# Designing a minibinder for DNAJC24

The target is DNAJC24 isoform 5 from Catarrhini, a J-domain protein. The sequence used may represent just one domain.

Target sequence: MMAVEQMPKKDWYSILGADPSANISDLKQKYQKLILMYHPDKQSTDVPAGTVEECVQKFIEIDQAWKILGNEETKREYDLQRCGS

The site is mostly helical. It combines hydrophobic target residues such as I35, V56 and F59 with charged E53, D63 and K67, and a loop carrying H39 and P40.

The 92-residue starting binder: QQKEQDDEEDEQEEIKKQALTVVFLAKQLIRKLRKNKGNVSEKDKKIVKQLYEKAREYYAKIIENGIPGDAIKKLEDVLEELKDFIKELESD

Modelled complex:
Amino acid sequence: MMAVEQMPKKDWYSILGADPSANISDLKQKYQKLILMYHPDKQSTDVPAGTVEECVQKFIEIDQAWKILGNEETKREYDLQRCGS
Amino acid sequence: QQKEQDDEEDEQEEIKKQALTVVFLAKQLIRKLRKNKGNVSEKDKKIVKQLYEKAREYYAKIIENGIPGDAIKKLEDVLEELKDFIKELESD
Repeated sequence: MMAVEQMPKKDWYSILGADPSANISDLKQKYQKLILMYHPDKQSTDVPAGTVEECVQKFIEIDQAWKILGNEETKREYDLQRCGS
Repeated sequence: QQKEQDDEEDEQEEIKKQALTVVFLAKQLIRKLRKNKGNVSEKDKKIVKQLYEKAREYYAKIIENGIPGDAIKKLEDVLEELKDFIKELESD
């Protein structure tokens, strides 16, 4: 049996660039700022650094973070799990 | 009093923006990976599949919320394109 690997759990607050004490209104502002970086109406050449693949991966992570943190019930469940870690 | 109507329009605009961002990223990803067809990594195949699932999520949101405009058609087109590309990647 292989030794149990300790994988760091994804920190959704960190992905949104937010403090864990942030309320949902603050988290929404963080999410909206991040998502604008990927919106097609940003027609300047100032896309986020990295390849298209990296941009897609980051967008998915940011959107998943908002799916968890942008709902009071799922955020509460995540916060409880986070404390148990 | 138009407050309730304005709030619904703001939420619909957010969902529409998110959906159009998914469409844009999917088109860019497919276009790039097709240029390097023989060298698509397992990590990149996973990213394509994750984006396909995200596109399905936003398609469901558009339908569920009855959001007007072009987002439905654009999502339907890109979902077919993603599905075909995934099949192409797995067939070889």

All structures here are predicted, and the binding outcomes are computed from them, not measured. Each variant mutates the binder and is compared with the running best, from which it is made.

## 1. F24Y, I47K and L51I

What's the likely effect of F24Y, I47K and L51I?

Result: Likely a large loss in binding. In the starting binder, F24 on helix 1 rests against target P40, while I47 and L51 on helix 2 meet target V56. The variant cannot be placed reliably, so its contacts are unknown. A charged lysine beside valine is a plausible cause, though not an isolated one. The start remains the running best.

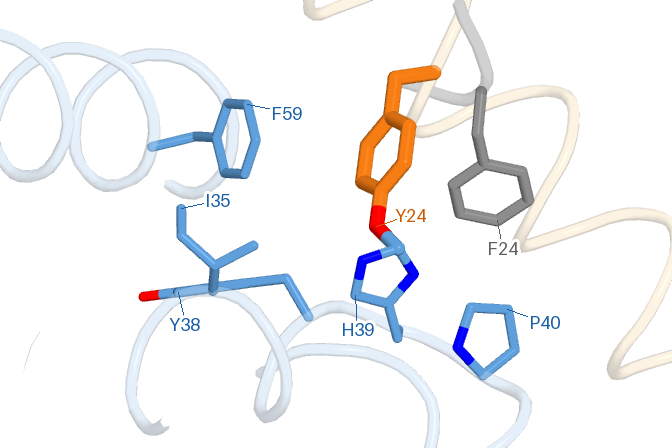
F24Y is shown with the old side chain in gray, the new in orange, and target I35, Y38, H39, P40 and F59 in blue. The close-ups each come from a single predicted structure, whose polar contacts are dashed; the text goes by what most predictions agree on, which may be fewer bonds.

## 2. T21I

Is predicted binding better after T21I, or not?

Result: Better, yes. On helix 1, threonine touches target Y38 and F59. Isoleucine keeps both and reaches target I35 and H39, although binder Q18 stops packing against target Y31. Trading a hydroxyl for more hydrocarbon probably fills this largely nonpolar patch better. T21I is carried forward.

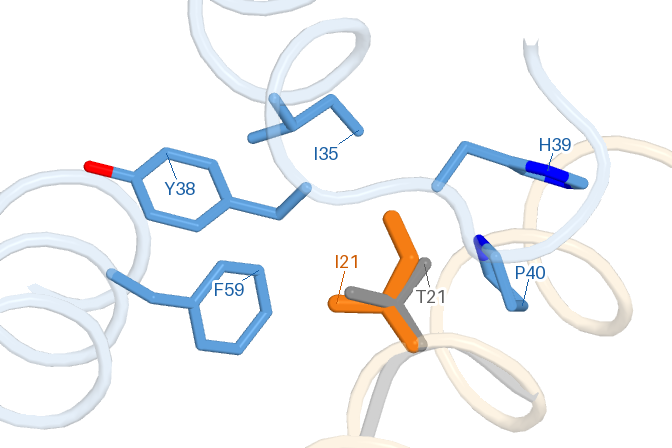
T21I is shown among target I35, Y38, H39, P40 and F59.

## 3. K17L, V22G and K43G

Should K17L with V22G and K43G be considered a gain-of-binding variant?

Result: No, predicted binding is about the same. On helix 1, position 17 shifts from target H39 to I35 and L36, and position 22 loses target F59. On helix 2, position 43 gives up a faint contact with target Q57. New contacts may compensate: binder L20 meets target H39 and P40, and binder Y58 meets target F59. The mutations are not kept.

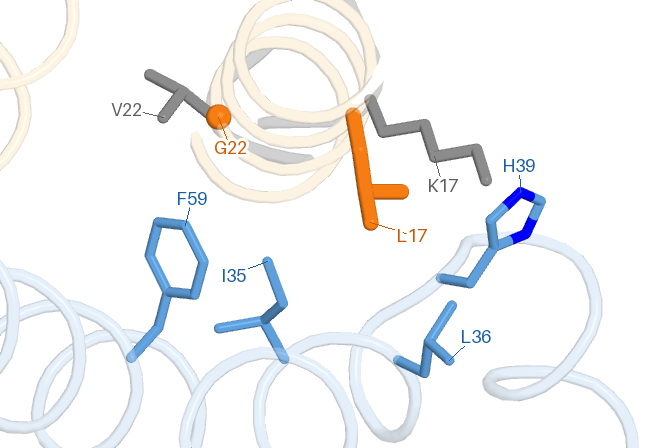
K17L and V22G appear with target I35, L36, H39 and F59.

## 4. V22L

Could you tell me whether V22L tends to improve or spoil binding?

Result: It is predicted to spoil it. Both side chains touch target F59, but binder L25 loses target V56 and binder L33 loses target E53, even as binder Q18 regains its packing with target Y31. The larger leucine may nudge helix 1 out of place. V22 stays.

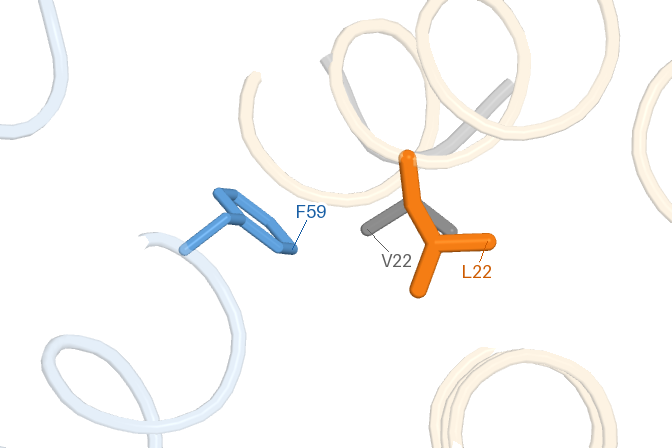
V22L is shown beside target F59.

## 5. K3H, L20E and L51I

What are K3H, L20E and L51I likely to do?

Result: Likely a gain in binding. Position 3 has no lasting target contact either way. On helix 1, L20 only grazes target P40, whereas E20 lies against target H39 and hydrogen-bonds to it. On helix 2, I51 keeps target V56 and adds I60. Binder K17 also reaches target L36.

The hydrogen bond and the broader hydrophobic contact could each help, but their shares cannot be separated. All three mutations join T21I in the running best.

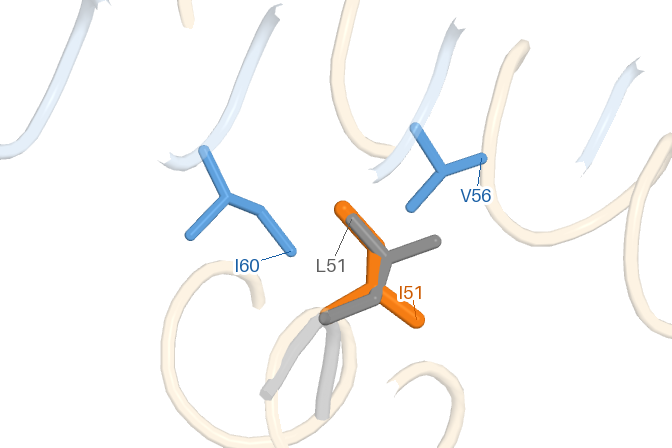
L51I appears with target V56 and I60.

## 6. Q5H

Is binding expected to be better after Q5H?

Result: Not better; essentially unchanged. Neither side chain, near the start of helix 1, holds a contact with the target. Q5 stays.

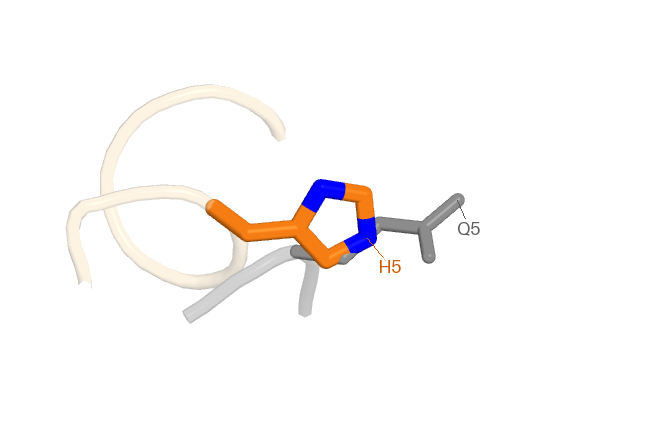
Q5H is shown with no target residue near enough to draw.

## 7. E4S

Does E4S count as a gain-of-binding variant?

Result: No, it is computed to be neutral. Position 4 on helix 1 has no steady partner before or after. Elsewhere, binder K17 loses target L36, binder I51 loses target I60, and binder K54 nears the like-charged target K67. These shifts do not explain the unchanged outcome. E4 stays.

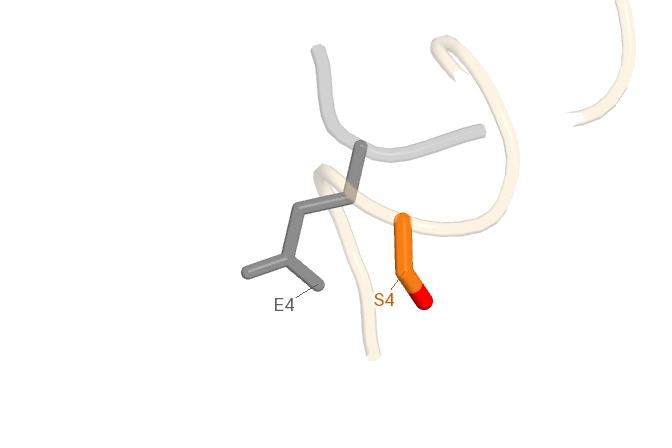
E4S is shown with the old binder overlaid on the new pose and no target residue nearby.

## 8. F24H

Would F24H tend to improve or spoil binding?

Result: It seems to do neither in the prediction. Histidine rests against target P40 as phenylalanine does, suggesting that a more polar ring can serve here. Binder K17 loses target L36 without evident cost. F24 stays.

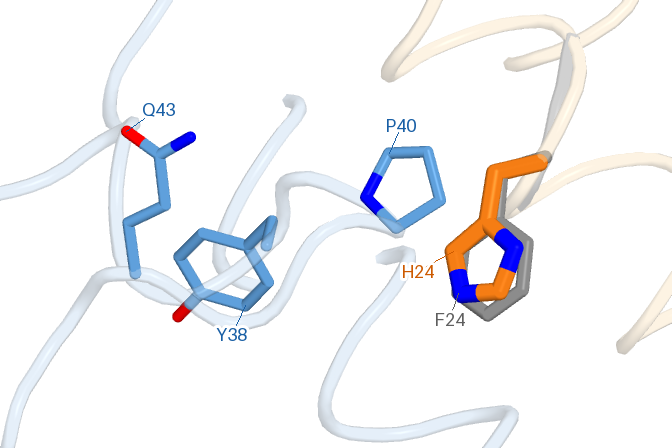
F24H appears with target Y38, P40 and Q43.

## 9. F24Y, K32E and I47V

What's the likely effect of F24Y, K32E and I47V?

Result: Likely no real change. Position 24 still meets target P40, and position 47 still meets target V56 and Q57. On helix 1, K32E keeps target V52 but loses its packing and salt bridge with target E53, which binder D44 now touches. That bridge appears dispensable in this combination. The running best is unchanged.

With F24Y tolerated here and L51I in variant 5, I47K becomes the likeliest cause of the loss in variant 1.

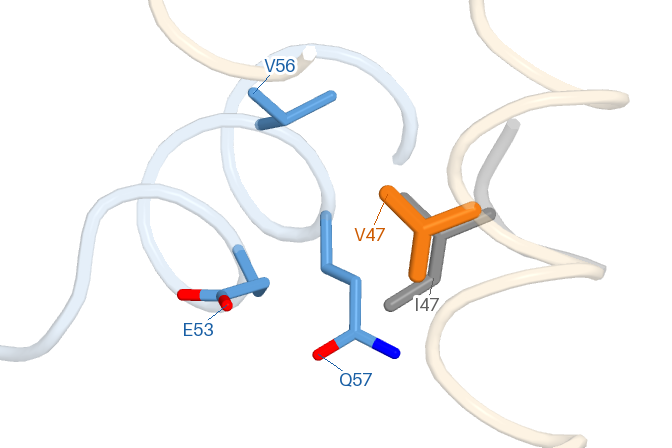
I47V is shown with target E53, V56 and Q57.

## 10. Q2N

Is modelled binding better after Q2N, or not?

Result: Not better; about the same. This shortens an amide side chain at the tip of helix 1, where neither version steadily engages the target. Q2 stays.

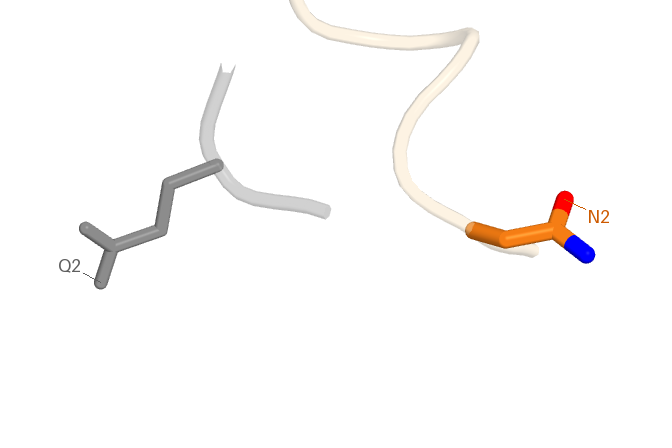
Q2N is shown with the old binder superimposed on the new pose and no target residue in range.

## 11. E14I, Q18Y and Y58K

Should E14I with Q18Y and Y58K be considered a gain-of-binding variant?

Result: No, it is predicted to lose binding. On helix 1, E14I trades a hydrogen bond to target Q32 for glancing contact with Q32 and L36. Q18Y lies against target Y31 and I35 but loses the hydrogen bond to Y31. On helix 2, Y58K replaces packing and a hydrogen bond at target D63 with a salt bridge.

Binder I21 also slips from target I35 to L36, while binder Q50 and I51 gain target I60 and F59, respectively. The lost hydrogen bonds may outweigh these additions. None of the mutations is kept.

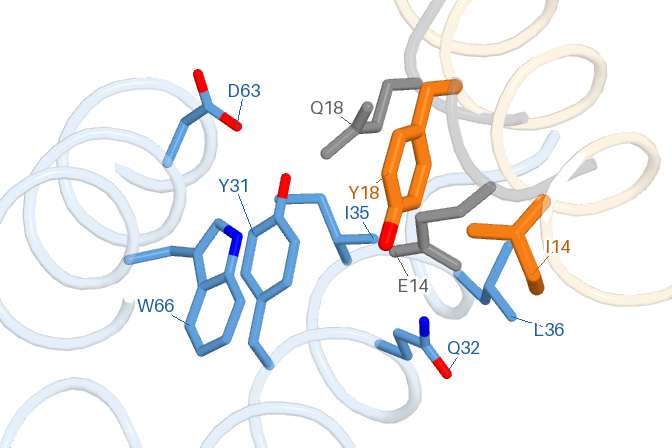
Q18Y and E14I appear with target Y31, Q32, I35, L36, D63 and W66.

## 12. V22M, L29V and K54D

Could you say whether V22M, L29V and K54D together improve or spoil binding?

Result: They are predicted to spoil it badly. Position 22 still touches target F59, but the shorter valine at 29, also on helix 1, loses target E53. On helix 2, K54D gives up packing and a salt bridge with target D63 and only brushes I60 and K67. Binder I47 and I51 lose target V56 and I60, respectively.

A negative charge near target D63 may displace helix 2, and methionine may crowd position 22 as leucine seems to. No single cause is isolated, and the variant is dropped.

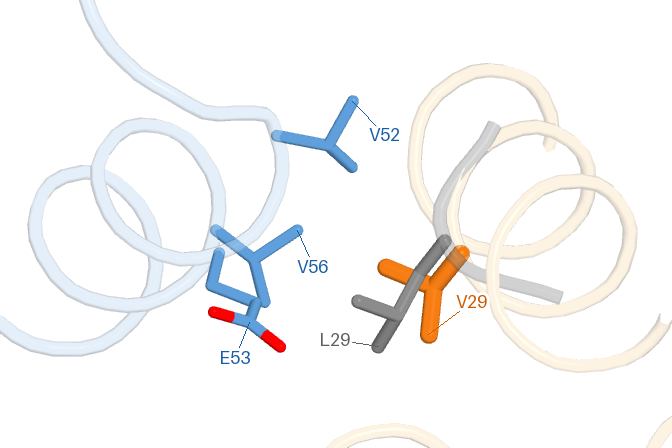
L29V is shown with target V52, E53 and V56.

## 13. Q50R

What is Q50R likely to do?

Result: Likely very little. On helix 2, glutamine skims target I60, while the longer arginine settles against it. The fuller contact brings no clear predicted benefit, so Q50 stays.

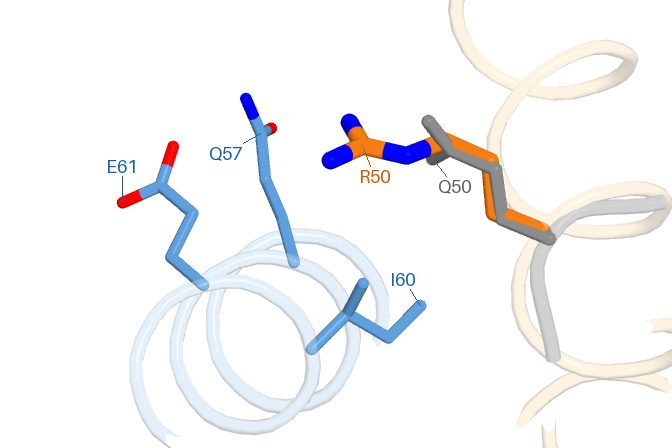
Q50R appears with target Q57, I60 and E61.

## 14. E14H, Q18L and L29M

Is predicted binding better after E14H, Q18L and L29M?

Result: No, it's worse. Position 14 switches its hydrogen bond from target Q32 to Y31. Position 18 leaves target Y31, hydrogen bond included, for I35 and F59. Position 29 keeps target V52 and E53 but loses V56.

Binder Q50 replaces I51 against target I60, binder Y58 loses packing with target D63, and binder K54 approaches target K67. The rearranged contacts may seat both helices less well. The running best stands.

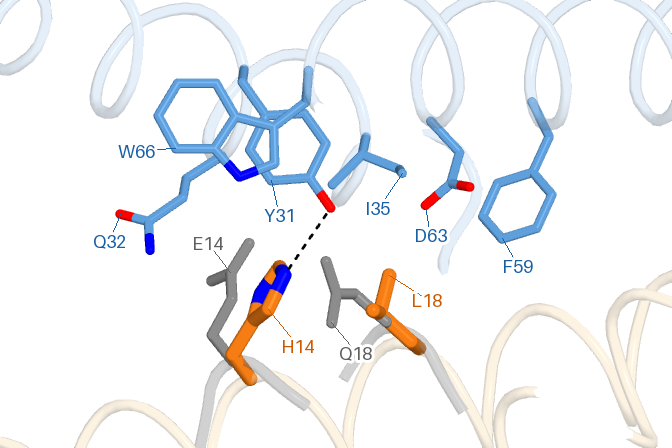
E14H and Q18L are shown with target Y31, Q32, I35, F59, D63 and W66.

## 15. K17M

Is K17M a gain-of-binding variant?

Result: No, the modelled effect is neutral. Methionine keeps lysine's contacts with target L36 and H39 and adds I35. Lysine's hydrocarbon stem may already supply the packing that matters. K17 stays.

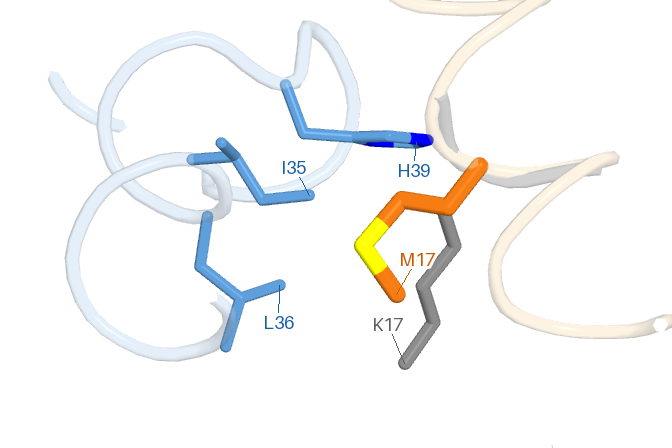
K17M appears with target I35, L36 and H39.

## 16. I21W, K54H and E57Q

Do I21W, K54H and E57Q tend to improve or spoil binding?

Result: They are expected to spoil it severely. Position 21 keeps target I35, Y38 and F59 but loses H39. Histidine at 54 touches target F59, I60 and D63, with a hydrogen bond replacing the salt bridge to D63. Also on helix 2, E57Q removes a like-charge pairing with target D63 but forfeits the salt bridge to target K67.

Helix 1 gains contacts with target I35, V47 and C55, while binder L29 loses target E53 and binder I51 loses target I60. Tryptophan's bulk, the missing salt bridges or both could be responsible. The variant is dropped.

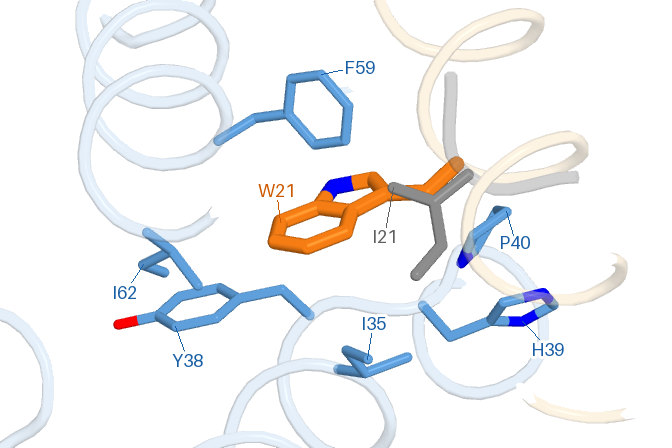
I21W is shown among target I35, Y38, H39, P40, F59 and I62.

## Which design is best overall?

Variant 5, carrying K3H, L20E, T21I and L51I, is predicted to bind far better than the start, and its interface is modelled with confidence.

Final sequence: QQHEQDDEEDEQEEIKKQAEIVVFLAKQLIRKLRKNKGNVSEKDKKIVKQIYEKAREYYAKIIENGIPGDAIKKLEDVLEELKDFIKELESD

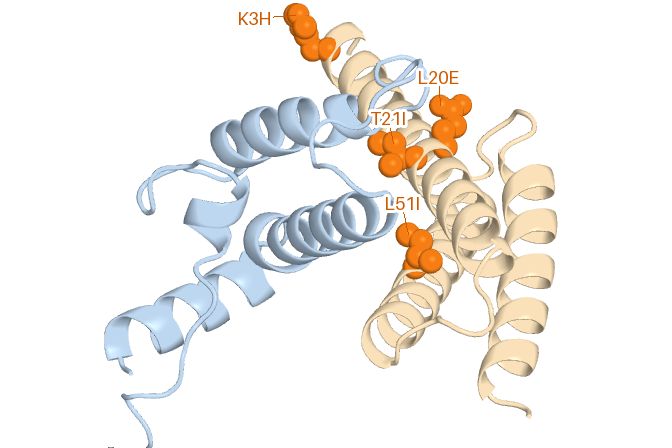
The final complex shows the target in pale blue and the binder in pale orange, with side chains that differ from the start as orange spheres.

## What does this target want from a binder?

The predictions favor a hydrophobic center of moderately sized side chains. Isoleucine at binder position 21, against target I35, Y38, H39 and F59, has the clearest support. Binder V22, L25, L29, I47 and I51 extend that surface across target V52, V56, F59 and I60. At binder position 24, each ring tried can sit against target P40.

Around this center, they favor polar partners. Binder E14, Q18, E20 and Y58 hydrogen-bond to target Q32, Y31, H39 and D63, respectively, while binder K54 and E57 form salt bridges with target D63 and K67.

They disfavor enlarging binder position 22. On the weaker evidence of combined mutations, they also disfavor tryptophan at 21, lysine at 47, hydrophobic replacements at 14 and 18, and losing the positive charge at 54. Single changes near the binder's N-terminus, or extra packing from positions 17 and 50, offer no clear predicted gain.